# Nanobody variants against a Streptomyces PqqD family protein

The nanobody covers a mostly greasy face of its target, a PqqD family protein from Streptomyces. Strands form the middle of this face, helix residues flank one side, and loops carry exposed polar backbone around the edge. Structures and outcomes alike were computed by modelling; nothing here was measured in the laboratory.

Target sequence: MTYRLADGVTVAETDGGTVILDLRTGAYRLLNESGAAVLRHLTEHGAQGDAPARAIAELSARHPEAADAIPGDVHLVVRALLEAKVVERS

Starting nanobody sequence: QVQLQESGGGLVMTGGSLRLSCAVSGRTLSDFDMAWFRQAPGKEREFVSGMFWLAGGTYSADSVKDRFTISRDKTKNTVYLQMNSLKPEDTAVYYCAAYDLSKLRNYPLVEVERYWGQGTQVTVSS

Predicted complex (target, then binder):
């Protein structure tokens, strides 16, 4: 399963976190560290393997104390990004 | 409770200029990121230009880049859209939008609440 950033959506990294602007609708969204990691893996070009699995691996390495919950949390974020039409299955 | 009131629209000849204003009342301008949108008859509302400081600065649609400039005056609690080199295709109702930065939560993904003004008509004639 592959994903891409939806057309008209801009992602900006700032000191306050990662921001998503959807210029089609005017929607303006914020991602925390975990959400930003998920989005980065979903939209990364040329990477091998399943993007949610890559995000789970990264977040589990950074937050070993939360590793049991991370797979579920990542899949919830993927669903939220799809529902918001920030990303699309490709 | 926030209210947005646009003004400065009107009829202008091709090549002319207008400055739109959006007065913010009820809340301070520093609570918001601000943007301008427009809607031509029979078309969907489209983004024009915005000051998105959480996103690192200003953004403008390619069709108005280098012709339109967004700015603000904190002492007047007002945002402006300077529109130069106007073309007939710029004819639309222009809307101010305010994005409420005071209610952000630390979720993996959260949408910033926004408010709209009532609009001001801009008509560019040949």
């Amino acid at each position: 399963m592959t994903y891409r950033l939806a057309d008209g959506v801009t992602v900006a990294e700032t000191d306050g976190g990662t921001v998503i602007l959807d210029l089609r609708t005017g929607a303006y969204r914020l991602l925390n560290e975990s959400g930003a990691a998920v989005l980065r893996h979903l939209t990364e070009h040329g990477a091998q393997g399943d993007a949610p699995a890559r995000a789970i691996a990264e977040l589990s390495a950074r937050h070993p104390e939360a590793a049991d919950a991370i797979p579920g949390d990542v899949h919830l974020v993927v669903r939220a990004l799809l529902e918001a039409k920030v990303v699309e299955r490709s | 409770q926030v209210q947005l009131q646009e003004s400065g629209g009107g009829l202008v000849m091709t090549g002319g200029s207008l400055r739109l204003s959006c007065a913010v009342s009820g809340r301070t301008l520093s609570d918001f990121d601000m943007a301008w949108f427009r809607q031509a008859p029979g078309k969907e509302r489209e983004f024009v230009s915005g000051m998105f400081w959480l996103a690192g600065g200003t953004y403008s649609a390619d069709s108005v880049k280098d012709r339109f400039t967004i700015s603000r005056d904190k002492t007047k609690n007002t945002v402006y859209l300077q529109m130069n080199s106007l073309k007939p295709e710029d004819t639309a109702v222009y809307y101010c939008a305010a994005y409420d930065l005071s209610k952000l939560r630390n979720y993996p993904l959260v949408e910033v609440e926004r408010y709209w003004g009532q609009g001001t008509q801009v008509t560019v004639s040949s």

Numbering runs sequentially along each chain, so nanobody positions do not follow an antibody numbering scheme. On the target, Gly26 to Leu31 form the central strand, Leu21 lies on a neighbouring strand, and Val77, Ala80 and Leu81 belong to a helix. The binder's CDR3 ran beside the central strand, sharing backbone hydrogen bonds with Tyr28, Leu30 and the loop residue Asn32. Its CDR2 lay over Leu21, Tyr28 and Leu30.

Each variant was built on the working design, the best so far. Its replacements were carried forward only if predicted binding improved.

## 1. V110L + V112I

These two CDR3 replacements were expected to enhance affinity greatly, and both were carried forward. Val110 and Val112 had packed on the target's Leu30 while pairing through their backbones with Leu30 and Tyr28. Leu110 and Ile112 kept the backbone bonds, and Ile112 still packed on Tyr28, but the packing on Leu30 was lost, including that from Leu104. Asn106 gained a hydrogen bond to Asn32. Both new side chains are larger and still greasy, which suits this surface, yet the listed contacts do not account for so large a gain.

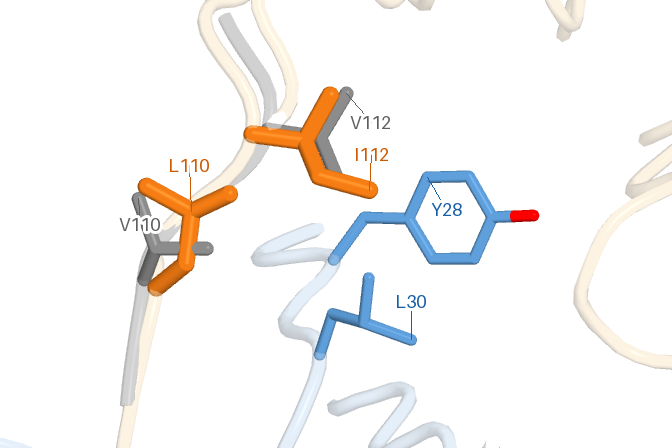
V110L and V112I, with the old side chains in gray, the new ones in orange and target residues Tyr28 and Leu30 in blue. The close-ups each come from a single predicted structure, whose polar contacts are dashed; a bond that most other predictions lack is treated as absent in the text.

## 2. D33Q + Y99R

Predicted affinity was far lower with this pair, in CDR1 and CDR3. In the working design, Asp33 hydrogen-bonded to the target's Tyr28 and packed on it. The side chain of Tyr99 bonded to the backbone of Gly26 and lay against Gly26 and Tyr28. The model could not place either new residue with confidence. Arginine brings charge but no aromatic ring, which probably suits the Tyr99 site poorly, though the two effects cannot be separated.

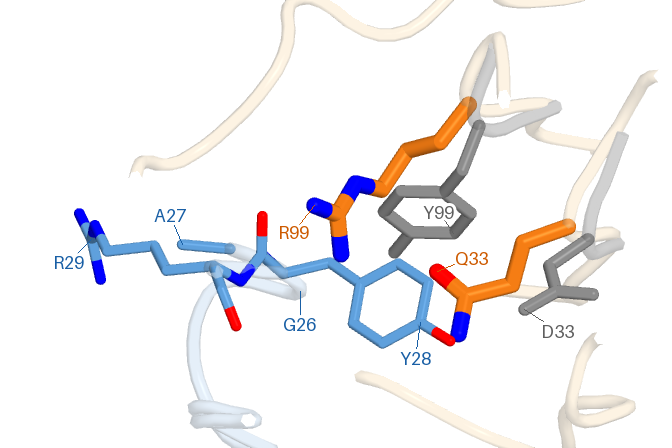
Y99R and D33Q, the variant laid onto the earlier design's pose, with target residues Gly26, Ala27, Tyr28 and Arg29.

## 3. P108Y + L109V

Predicted binding was greatly reduced by these neighbouring CDR3 replacements. Pro108 had packed on the target's Asn32 and Val77; Tyr108 kept the backbone bond with Asn32 but spread over Ser34, Gly35, Asp73 and Val77. Leu109 had touched Arg29, Leu31, Ala80 and Leu81, and Val109 kept only the first two. Ala55 gained a backbone hydrogen bond to Tyr28. Tyrosine is much bulkier than proline and may have fitted this spot badly, but the variant does not isolate it.

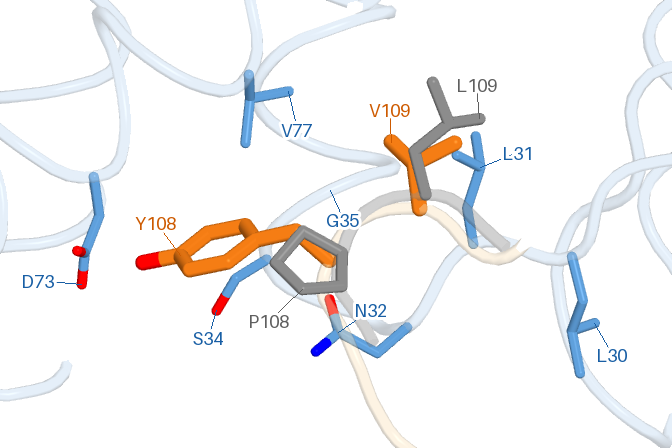
P108Y and L109V, with target residues Leu30, Leu31, Asn32, Ser34, Gly35, Asp73 and Val77.

## 4. F52M + E111Q

This pair, one in CDR2 and one in CDR3, was expected to reduce affinity sharply. Met52 packed on the target's Leu21 and Tyr28, just as Phe52 had. Glu111 had formed a salt bridge with Arg29; Gln111 still packed there and made a hydrogen bond, but the charge pairing was gone. New contacts from Leu54 to Val19 and from Ala55 to Tyr28 did not compensate. A neutral glutamine cannot match Arg29's positive charge, a likely part of the loss, with F52M's share unknown.

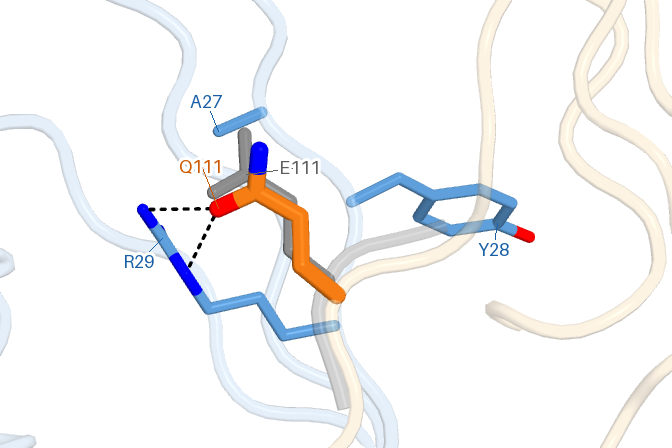
E111Q, with target residues Ala27, Tyr28 and Arg29.

## 5. P108V + I112V

Predicted affinity fell a long way with these two CDR3 replacements. Val108 kept its backbone bond with the target's Asn32 and its packing on Val77, but no longer packed on Asn32. Val112 retained both the backbone bond and the packing with Tyr28. Nearby, Asn106 and Tyr107 lost hydrogen bonds with Asn32, while Leu104 regained Leu30. These modest shifts do not explain the size of the drop.

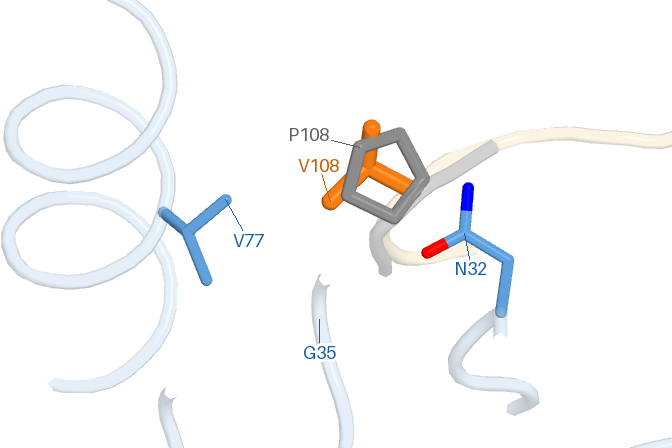
P108V, with target residues Asn32, Gly35 and Val77.

## 6. L54A + P108Q

With one replacement in CDR2 and one in CDR3, predicted binding was much reduced. Leu54 had packed on the target's Tyr28 and made backbone hydrogen bonds to Thr14 and Tyr28, while Pro108 held its place against Asn32 and Val77. Neither Ala54 nor Gln108 settled into a reliable position. Alanine is probably too small to cover Tyr28 as leucine did, though P108Q may matter as much.

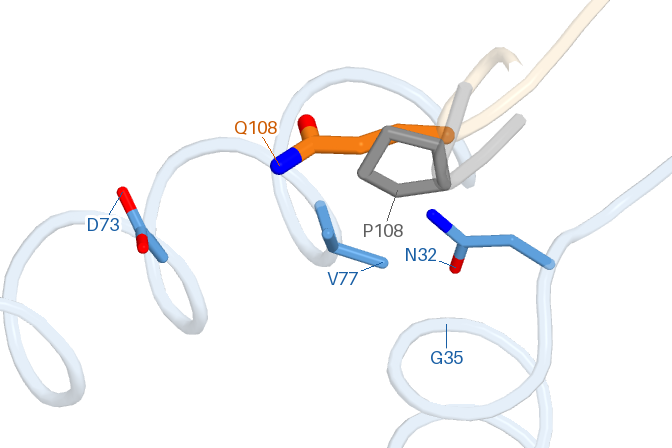
P108Q, with target residues Asn32, Gly35, Asp73 and Val77.

## 7. I112L + R114F

Affinity was predicted to be far lower for this pair near the end of CDR3. Leu112 reproduced the contacts of Ile112 with the target's Tyr28. Arg114, however, had used its side chain to hydrogen-bond to the backbone of Thr25 and Gly26, and Phe114 found no lasting contact. Leu54, Tyr59 and Pro108 each lost a contact too, while Phe47 gained Leu21. A nonpolar phenylalanine side chain cannot replace arginine's hydrogen bonds, which may explain much of the loss.

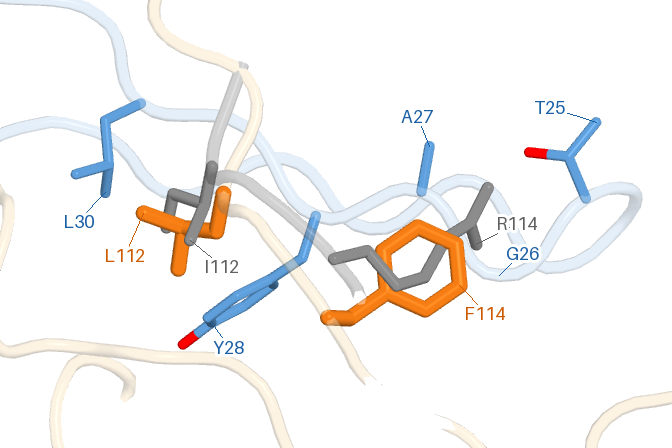
I112L and R114F, with target residues Thr25, Gly26, Ala27, Tyr28 and Leu30.

## 8. P108V + L110V

Predicted binding dropped heavily with this CDR3 pair, which returned position 110 to its starting residue. Val108 kept the backbone bond with the target's Asn32 and the packing on Val77, losing only its packing on Asn32. Val110 kept the backbone bond with Leu30. Asn106 and Tyr107 lost hydrogen bonds with Asn32, and Ala55 exchanged packing on Val19 for a backbone bond to Tyr28. Again, the contacts leave most of the loss unexplained.

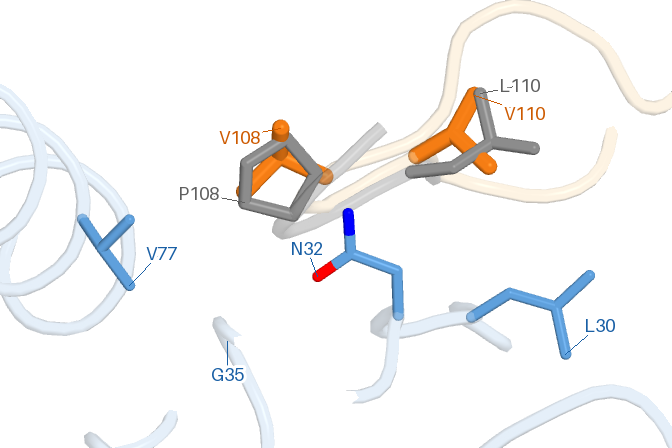
P108V and L110V, with target residues Leu30, Asn32, Gly35 and Val77.

## 9. L54R + L110F

Predicted binding was improved, plainly though less dramatically than by the first variant, and both replacements entered the working design. In CDR2, Leu54 had packed on the target's Tyr28; Arg54 gave up the backbone hydrogen bonds to Thr14 and Tyr28 but packed on both Tyr28 and Leu30. In CDR3, Phe110 kept the backbone bond with Leu30, which Leu104 and Ile112 now also packed against. Asn106, Tyr107 and Pro108 each lost a hydrogen bond with Asn32. Arginine's longer side chain probably helped by reaching Leu30, but L110F may share the credit.

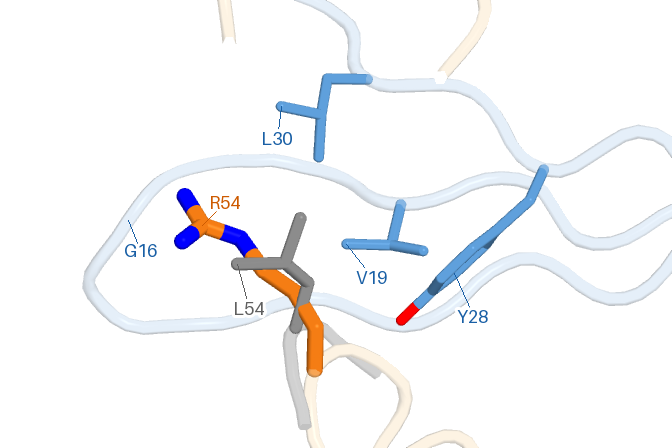
L54R, with target residues Gly16, Val19, Tyr28 and Leu30.

## 10. Y107V + L109V

Predicted affinity was essentially unchanged by these CDR3 replacements, so the working design stayed as it was. Val107 kept the backbone pairing with the target's Asn32 and added another backbone hydrogen bond to it. Val109 lost Arg29 and Ala80 but held Leu31 and Leu81. Asn106 and Pro108 gained bonds with Asn32, while Ile112 lost its packing on Leu30. Position 107 touched the target through its backbone, so a smaller side chain there probably cost little.

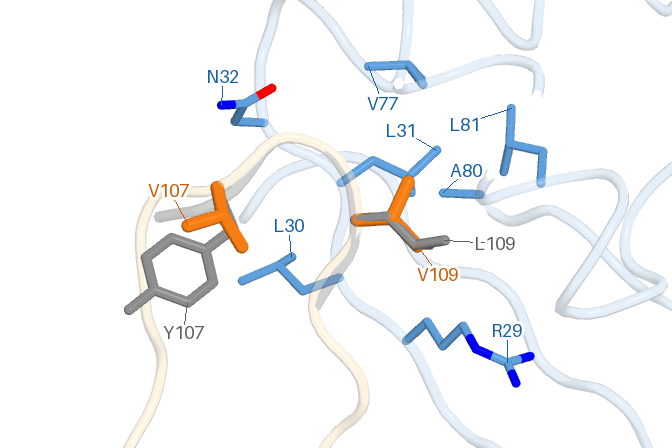
L109V and Y107V, with target residues Arg29, Leu30, Leu31, Asn32, Val77, Ala80 and Leu81.

## 11. F52Y + Y59H

This CDR2 pair was expected to reduce affinity strongly. Phe52 had packed on the target's Leu21 and Tyr28, and Tyr59 on Thr10 and Leu21. Neither replacement was placed dependably. Both sites touch the greasy Leu21, where the added polarity of Tyr52 and His59 was probably unwelcome, in proportions that cannot be assigned.

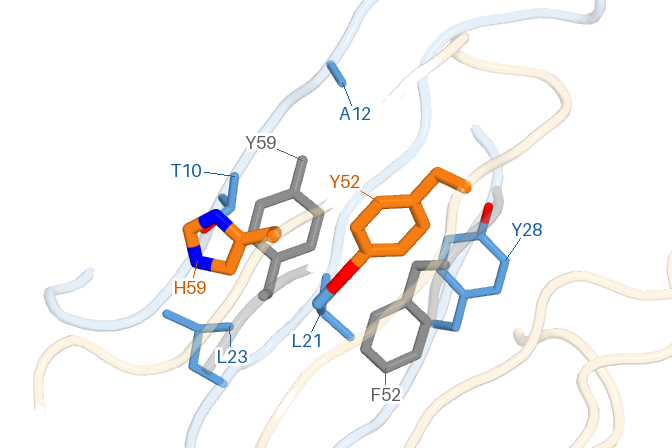
F52Y and Y59H, with target residues Thr10, Ala12, Leu21, Leu23 and Tyr28.

## 12. A55Q + P108V

Predicted affinity was much lower for this pair, from CDR2 and CDR3. Ala55 had made only glancing contact with the target's Ala12, Val19 and Tyr28; Gln55 packed on Ala12 and Val19. Val108 kept the packing on Asn32 and Val77 and even gained a backbone bond with Asn32. Arg54 also reached Val19. The contacts grew while the prediction worsened, so they do not explain the result.

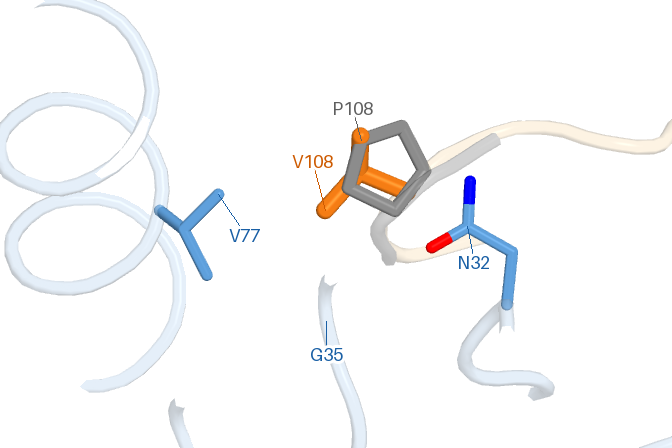
P108V, with target residues Asn32, Gly35 and Val77.

## 13. F52Y + I112R

Predicted binding was severely reduced. In CDR2, Phe52 had covered the target's Leu21 and Tyr28; in CDR3, Ile112 had packed on Tyr28 and Leu30 besides its backbone bond with Tyr28. The model was unsure where either new side chain would sit. A charged arginine is probably a poor exchange for isoleucine beside Leu30, although F52Y could also have contributed.

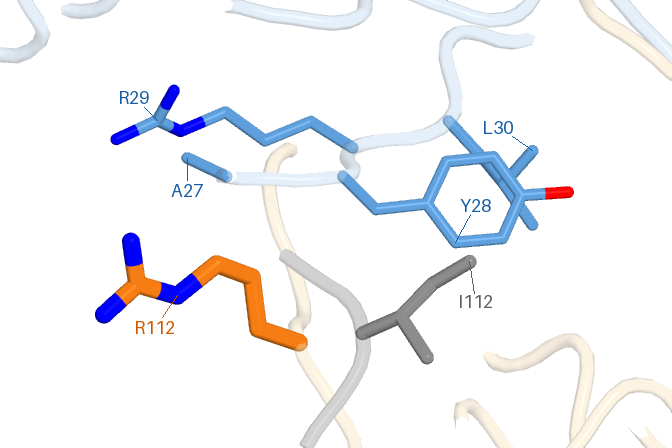
I112R, with target residues Ala27, Tyr28, Arg29 and Leu30.

## 14. R54G + F110K

This variant, changed in CDR2 and CDR3, was expected to bind far more weakly. Arg54 had packed on the target's Tyr28 and Leu30; Gly54 offered only a backbone hydrogen bond to Tyr28. Lys110 kept the backbone bond with Leu30. Pro108 stopped packing on Asn32, Ile112 lost Leu30, and Arg114 lost its bond to the backbone of Gly26. Glycine has no side chain with which to cover Tyr28 and Leu30, a probable cost, but the lysine's effect is not separable.

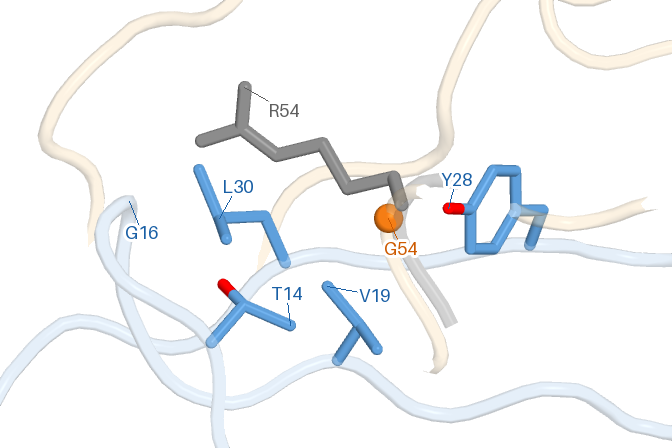
R54G, with target residues Thr14, Gly16, Val19, Tyr28 and Leu30.

## 15. Y99S + P108T

Predicted affinity was greatly lowered by this CDR3 pair. Tyr99 had hydrogen-bonded to the backbone of the target's Gly26 and packed on Gly26 and Tyr28, while Pro108 had packed on Asn32 and Val77. Neither Ser99 nor Thr108 had a trustworthy position. Serine is small and lacks an aromatic ring, so it probably could not fill tyrosine's place.

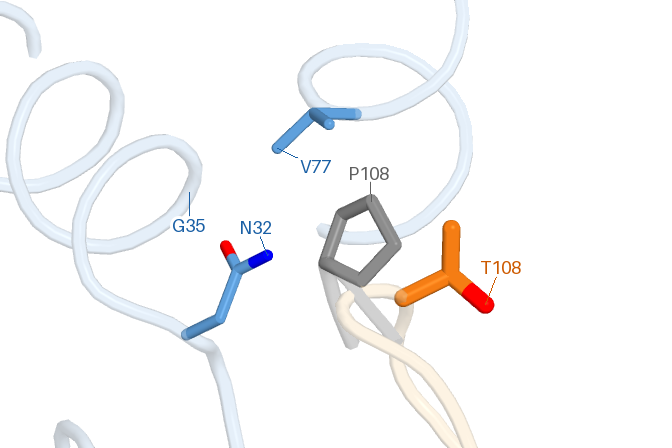
P108T, with target residues Asn32, Gly35 and Val77.

## 16. Y99Q + P108G

A large loss of affinity was predicted here too. The same two CDR3 sites were altered, putting at risk Tyr99's contacts with the target's Gly26 and Tyr28 and Pro108's packing on Asn32 and Val77. Gln99 and Gly108 were both left without a clear placement. Glutamine is polar but not aromatic, which may be why it did not stand in for Tyr99; the part played by Gly108 is unknown.

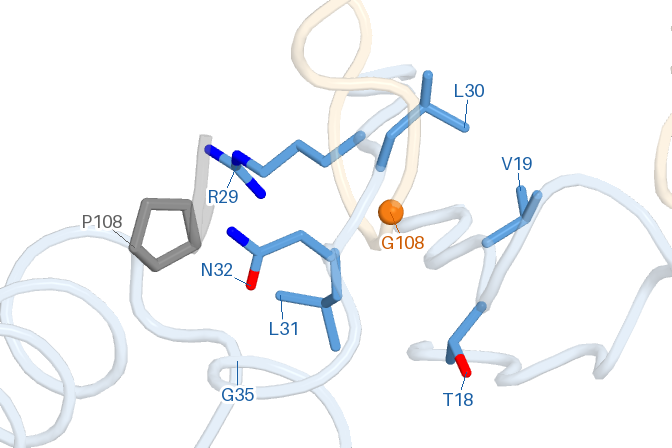
P108G, the variant laid onto the earlier design's pose, with target residues Thr18, Val19, Arg29, Leu30, Leu31, Asn32 and Gly35.

## 17. F52W + E111H

Predicted binding was reduced by a wide margin. Phe52 in CDR2 had packed on the target's Leu21 and Tyr28, and Glu111 in CDR3 had held Arg29 through a salt bridge. The positions of Trp52 and His111 were both uncertain. Histidine has no negative charge to offer Arg29, a plausible source of loss, while the larger tryptophan may have added its own.

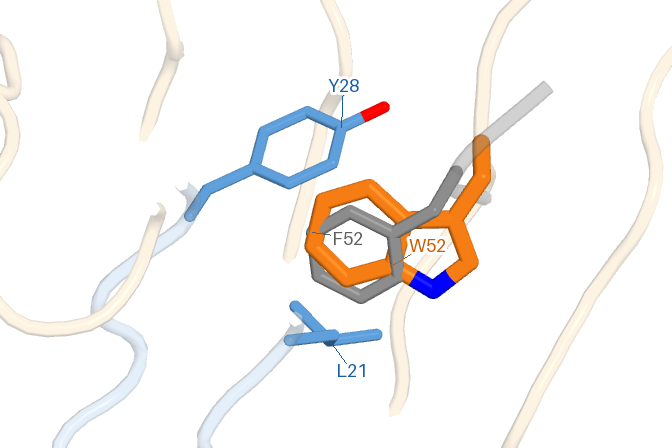
F52W, the variant laid onto the earlier design's pose, with target residues Leu21 and Tyr28.

## 18. F52Y + F110L

This pair was expected to reduce affinity markedly. Tyr52 in CDR2 still packed on the target's Leu21 and Tyr28, and Leu110 in CDR3 kept the backbone bond with Leu30. Pro108 exchanged its packing on Asn32 for a backbone bond with the same residue. With so little altered, the contacts do not explain the drop.

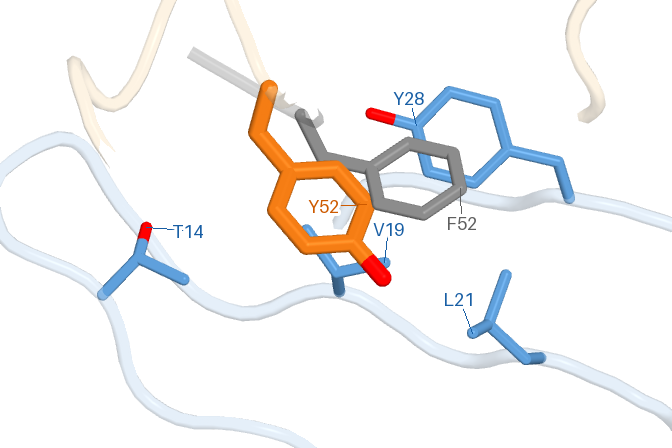
F52Y, the old binder laid onto the new pose, with target residues Thr14, Val19, Leu21 and Tyr28.

## The resulting design

The best design was the one reached with L54R + L110F. It differs from the start by L54R, V110F and V112I, and its predicted affinity is far higher.

Final nanobody sequence: QVQLQESGGGLVMTGGSLRLSCAVSGRTLSDFDMAWFRQAPGKEREFVSGMFWRAGGTYSADSVKDRFTISRDKTKNTVYLQMNSLKPEDTAVYYCAAYDLSKLRNYPLFEIERYWGQGTQVTVSS

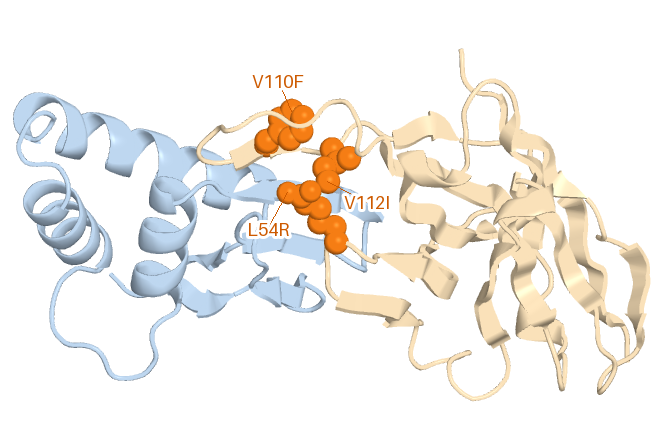
The whole final complex, target in pale blue and binder in pale orange, with the side chains that differ from the start as orange spheres.

## What this target wants from a binder

The predictions favor a CDR3 that pairs with the central strand and brings suitable side chains to it. Backbone pairing alone was not enough, since many weaker variants kept it. Most replacements were tested in pairs, so these lessons describe tendencies.

Over Leu21 and Tyr28, phenylalanine at 52 was favored; every variant with methionine, tyrosine or tryptophan there fared much worse. Position 54 seems to want a side chain long enough to cover Tyr28, with arginine the best seen and alanine or glycine best avoided. Tyr99 appears to need both its ring and its hydrogen bond near Gly26. Glu111 suits the positive Arg29, and Arg114 suits the exposed backbone of Thr25 and Gly26.

Pro108 is best kept, as every variant replacing it lost heavily, for reasons the contacts leave open. Greasy residues suit 110 and 112, where phenylalanine and isoleucine belong to the best design and charged replacements appeared only in poor variants. There is more freedom at 107 and 109: valine at both left the prediction unchanged.